# Minibinder design against a NIPSNAP domain-containing protein from Pseudomonadota

Target sequence: MIGVGRSAQIIGDPQAAMAFAASMTEHIKGWPGVQRATCWASLAGATGTVAWWLEMTDLAAFEALNTAIASDKTYWAKVTEARDKGYFAPQSFHDNLMRQVA

Starting binder: MDVEEASQEFADKFAELVEELEDETDDPSVTTFAIDVMRGQYEVYAQLIELFDDPKAARAMVKRFVKSTKAQIKAFLEAAKER

All structures and outcomes here are predictions from a structural model, plausible but untested by experiment.

## Contacts around target W76 and F93

The first variant combines S29D and G40R in binder helix 2 with Q72A in helix 3. S29 and G40 only graze target R83 and D95, respectively, while Q72 hydrogen-bonds to the backbone of target N66 and rests on A70 and W76. Predicted binding is far weaker than that of the starting design, which remains the incumbent. No reliable pose emerges, but alanine cannot make the glutamine's hydrogen bond, and arginine may crowd position 40.

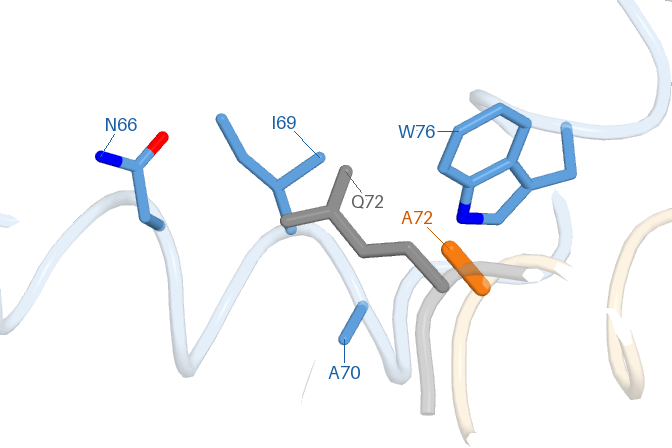
Q72A beside target N66, I69, A70 and W76, with the old side chain gray, the new one orange and target residues blue. Dashes in these pictures mark polar contacts in a single prediction; the text counts only contacts that most of the models share.

F33L and L48Y alter helix 2, where F33 lies against target V79, R83 and F93, and L48 against L59 and L97. Should they be adopted, the target is expected to be held more weakly. L33 keeps its partners and adds A82, but Y48 loses L97. Leucine may fill the site at 33 less well than a ring, or tyrosine may fit poorly at 48.

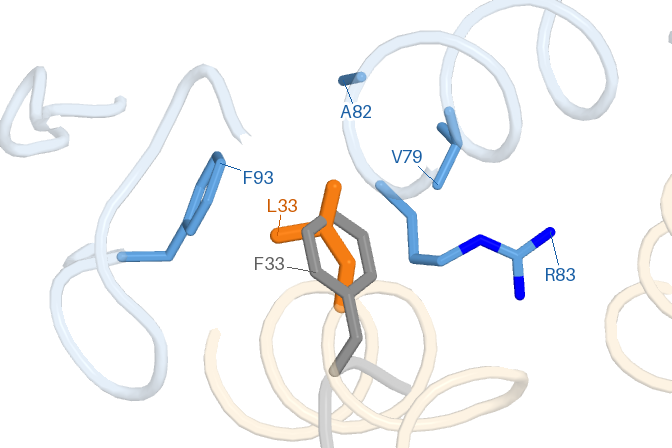
F33L with target V79, A82, R83 and F93.

Next come D36I, Y45I and A79P. D36 hydrogen-bonds to the target's Q91 backbone and touches F93, Y45 meets target F62 and hydrogen-bonds to N66, and A79 touches target W76. Incorporating these mutations sharply reduces predicted affinity. The model finds no convincing placement, perhaps because isoleucine offers neither hydrogen bond and proline disrupts helix 3.

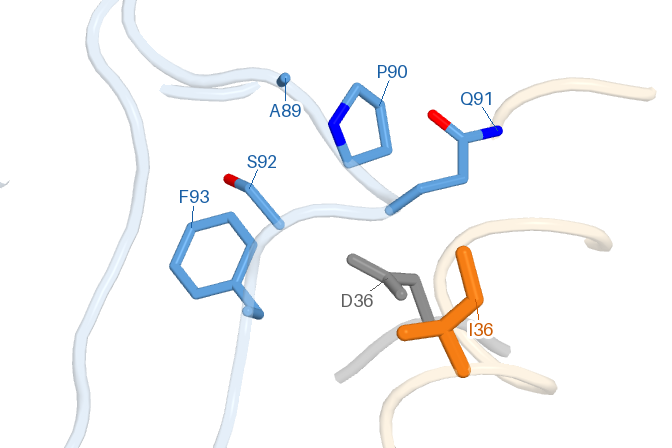
D36I beside target A89 through F93.

F33Y and L48S revisit the residues facing target V79, R83 and F93, and target L59 and L97. The pair renders the binder neither more nor less potent in the model, so the incumbent stays. Y33 trades V79 and F93 for P90, and S48 merely brushes L97. The small cost suggests that a large hydrophobic residue at 48 is dispensable, although a new bond from Q72 to target N66 may compensate.

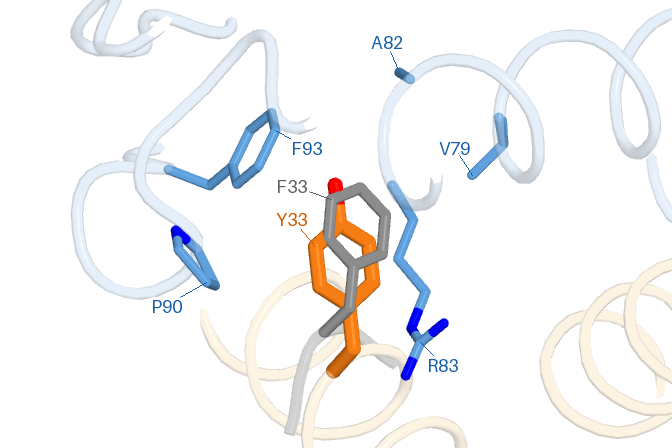
F33Y with target V79, A82, R83, P90 and F93.

F33V and F76T replace the ring facing target V79, R83 and F93 and the ring resting on target W76 and V79. The predicted effect on affinity is severely detrimental. With no dependable pose, the likely explanation is that short, branched side chains leave this hydrophobic surface poorly covered.

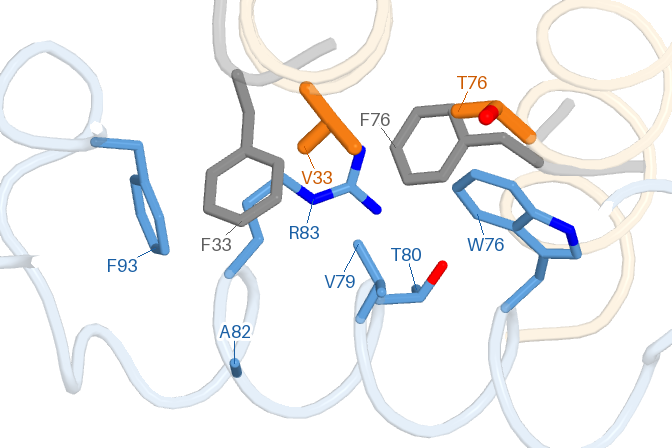
F33V and F76T with target W76, V79, T80, A82, R83 and F93.

L48I changes the contact with target L59 and L97, while A75W and F76Y change residues lying on target A70 and W76, and on W76 and V79. This variant's computed binding is weaker than the incumbent's. Its placement is uncertain, though tryptophan may be too large for a space that alanine occupies.

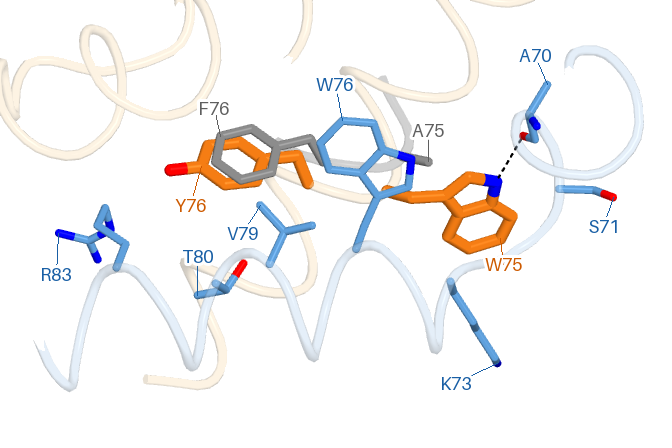
F76Y and A75W near target A70, W76, V79 and T80.

D36Y, V37A and A75Y replace the hydrogen-bonding partner of target Q91, a valine grazing target R6 and F93, and the alanine against target A70 and W76. With these in place, the modelled hold on the target is far weaker. No trustworthy complex forms, possibly because the tyrosines keep the surfaces apart.

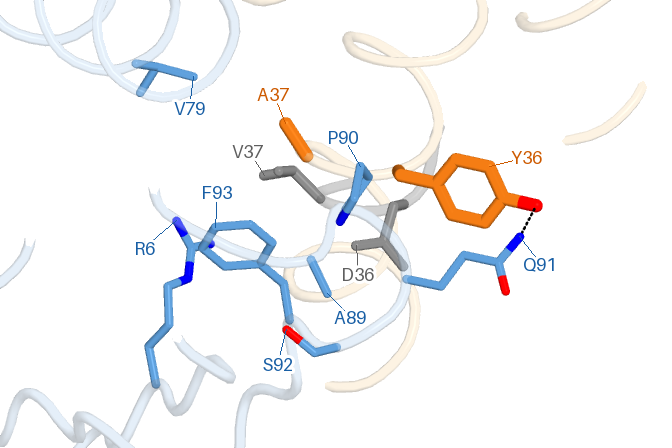
D36Y and V37A near target R6, P90, Q91 and F93.

## Binder position 72 and the target's N66 backbone

Q72I replaces the glutamine that bonds to the target's N66 backbone and lies on A70 and W76. It comes with A80F, where alanine skims target T80 and R83. Incorporating both greatly lowers predicted affinity. The pose is unresolved, and either the missing hydrogen bond or the bulk at 80 could be responsible.

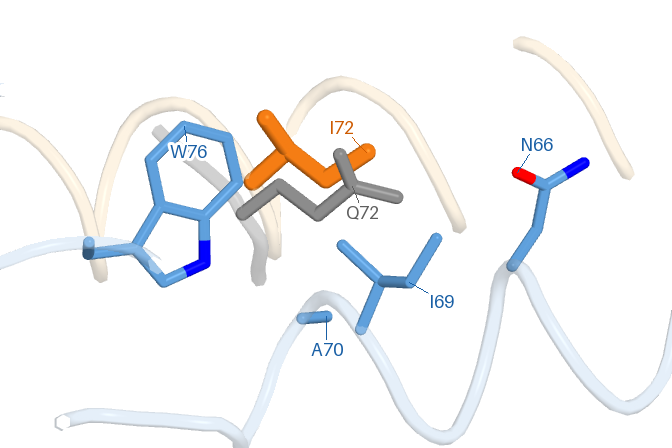
Q72I with target N66, I69, A70 and W76.

Q72T changes the same glutamine, while L48A shortens the contact with target L59 and L97. They render the binder much less potent by prediction, and no clear pose results. Since serine at 48 was tolerated alongside F33Y, suspicion falls on threonine, which is polar but probably too short to reach the target backbone.

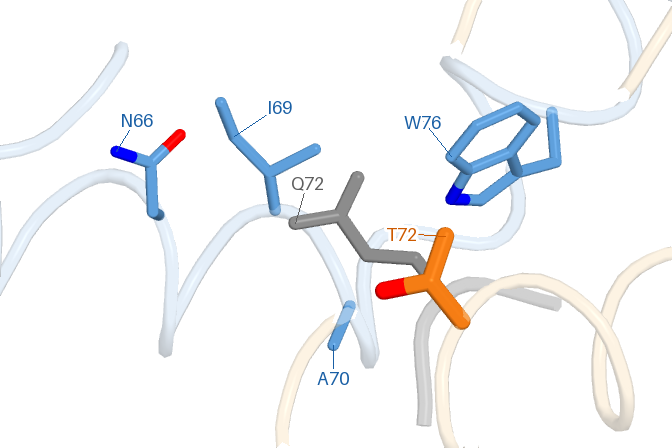
Q72T with target N66, I69, A70 and W76.

Q72R and A79K put long, positively charged side chains at two positions that touch target W76. The expected effect on affinity is strongly harmful. The model cannot place this binder confidently, perhaps because burying charge against that hydrophobic surface is costly.

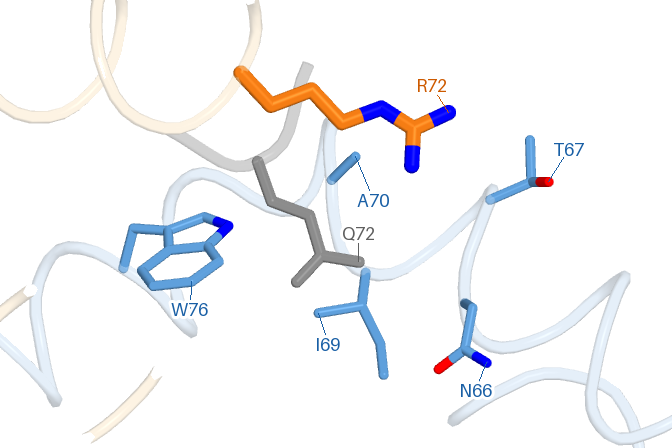
Q72R with target N66, T67, I69, A70 and W76.

## Contacts along target E63, T80 and P90–D95

V30A and G40A alter helix 2, where V30 leans on target R83 and G40 scarcely reaches target D95. This variant is predicted to bind more strongly, and it becomes the incumbent. A30 has no lasting contact, but A40 settles against target F93 and H94, and Q72 gains target I69. The methyl group at 40 plausibly fills a small gap and steadies the helix, though its effect cannot be separated from V30A.

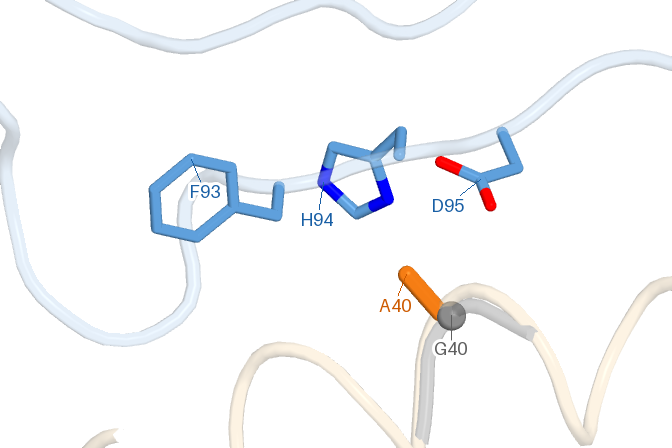
G40A with target F93, H94 and D95.

D36E, Q72M and F76Y change the residues bonded to the target's Q91 and N66 backbones and the ring now touching target W76, V79 and T80. Should they be adopted, the computed grip on the target weakens. E36 rests on P90 and Q91, M72 covers N66, I69, A70 and W76, and Y76 keeps its partners. Both backbone hydrogen bonds are gone, however, and packing alone may not replace them.

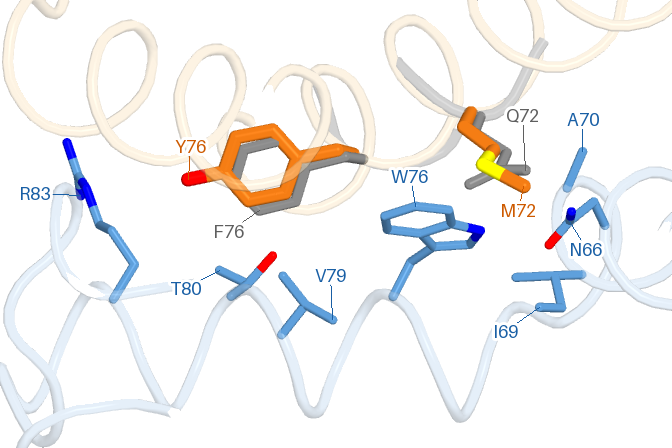
Q72M and F76Y near target N66, I69, A70, W76, V79 and T80.

R64E, A71Y and R83V involve binder R64, which forms a salt bridge with target E63, A71, which grazes target A70, and binder R83, which pairs with target D84. Incorporating them cuts predicted affinity sharply. Y71 lies on A70, but E64 and V83 make no stable contact, and the D36 bond to target Q91 disappears. Losing both salt bridges while putting an acid near E63 is a likely cause.

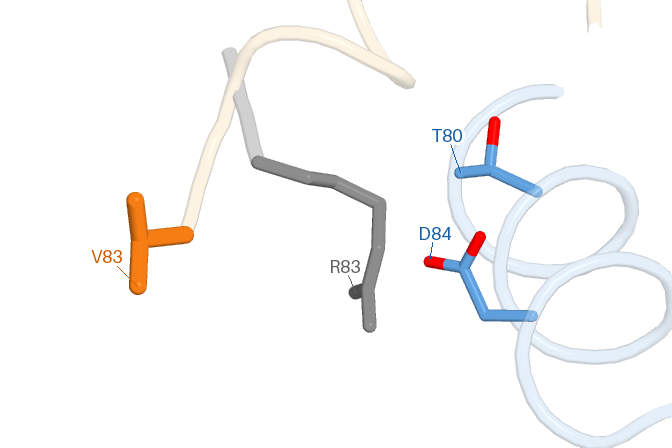
R83V with target T80 and D84.

A79S and A80V sit late in helix 3, where A79 touches target W76 and A80 only brushes target T80. They render the binder more potent in the model and join the incumbent. S79 keeps the W76 contact and hydrogen-bonds to that residue's backbone and to T80, while V80 rests on T80. Modest enlargements seem to fit here, with serine finding polar partners at short range.

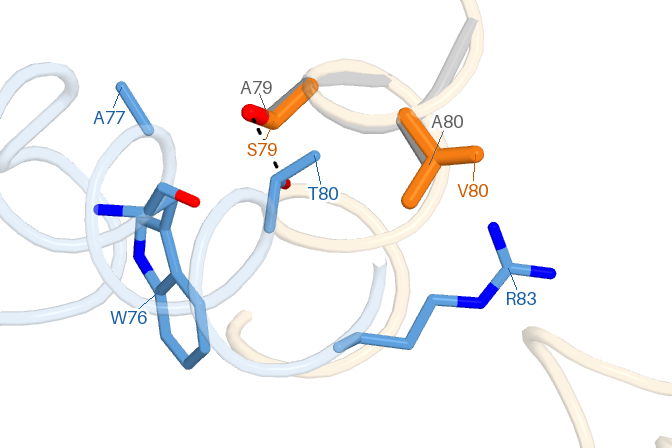
A79S and A80V with target W76, A77, T80 and R83.

D36A and R64H replace the residue bonded to the target's Q91 backbone and the arginine paired with target E63. Essentially no effect on affinity is expected, and neither mutation is kept. A36 touches P90, while H64 hydrogen-bonds to the E63 backbone and to T67. The original interactions therefore appear replaceable when other contacts form.

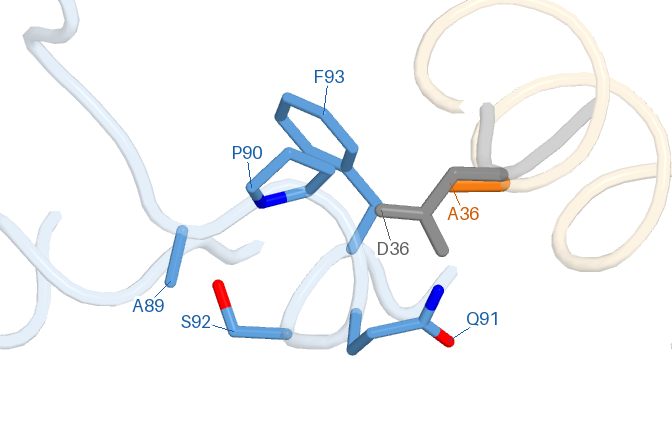
D36A beside target A89 through F93.

F33W, D36A and S68T change the ring on target V79, R83 and F93, the aspartate at target Q91, and a serine grazing target N66 and T67. Predicted binding is stronger than the incumbent's, and all three are carried forward. W33 spans V79, A82, R83, P90 and F93, A36 meets P90 and F93, and T68 rests on N66. Binder T32 also reaches target P90, and F52 reaches target L59. The broad indole may cover more surface with a small neighbor at 36, but no variant isolates its contribution.

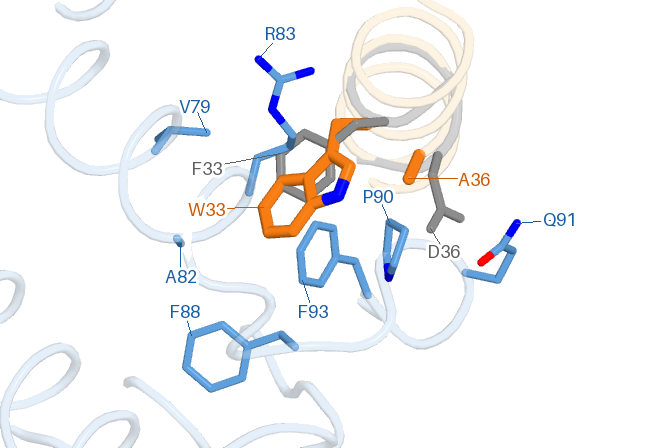
F33W and D36A near target V79, A82, R83, P90 and F93.

## The patch around target L59 and F62

V44I and Y45H alter helix 2, where V44 lies on target strand residues D95 and L97, and Y45 touches target F62 and E63 and bonds to N66. Should they be adopted, the target is predicted to be held about as tightly, so the incumbent stands. I44 exchanges L97 for F62, and H45 retains only F62. A new hydrogen bond from binder Q41 to target D95 may offset the losses.

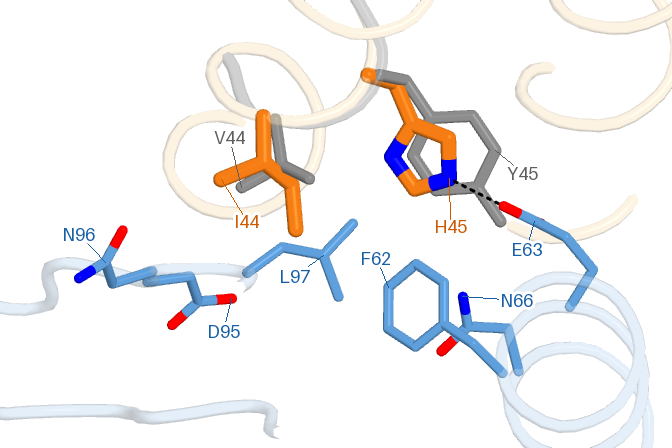
V44I and Y45H near target F62, E63, N66, D95 and L97.

Q41N, F52L and F76Y change a glutamine skimming target R6, N66 and D95, the ring on target L59, and the ring on target W76 and V79. Incorporating them reduces computed affinity. N41 remains marginal, L52 loses L59, and Y76 keeps the same partners. The lost packing may be responsible, though every variant containing F76Y fares worse, so its hydroxyl is also suspect.

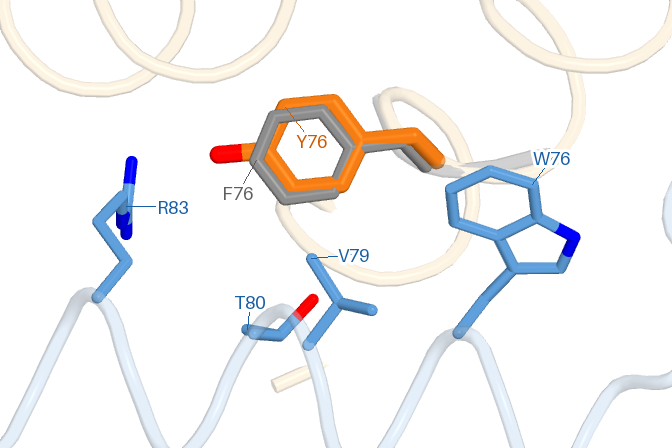
F76Y with target W76, V79, T80 and R83.

## What this target wants from a binder

The best design carries V30A, F33W, D36A, G40A, S68T, A79S and A80V. It has a confidently modelled interface and is predicted to bind far better than the start.

Final binder: MDVEEASQEFADKFAELVEELEDETDDPSATTWAIAVMRAQYEVYAQLIELFDDPKAARAMVKRFVKTTKAQIKAFLESVKER

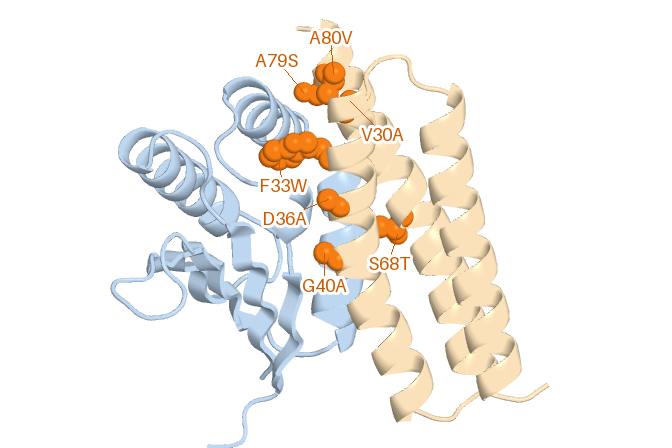
The final complex, with the target pale blue, the binder pale orange and side chains that differ from the start as orange spheres.

The predictions favor a broad aromatic residue at binder position 33, spanning target V79 to F93, with alanines at 36 and 40 lying close against F93. Around target W76, they favor glutamine at 72 for its bond to the N66 backbone, alanine at 75, phenylalanine at 76, serine at 79 and valine at 80. They also favor keeping F52 on target L59 and hydrogen-bonding or positive side chains opposite target E63 and D84. Positions 44, 45 and 48 tolerate some substitutions.

The predictions disfavor replacing Q72 or F76, shrinking 33, adding bulk at 36, 40, 75 or 80 beyond these choices, placing proline or lysine at 79, and putting an acid opposite target E63. Because every variant combines mutations, each single-position preference remains an inference.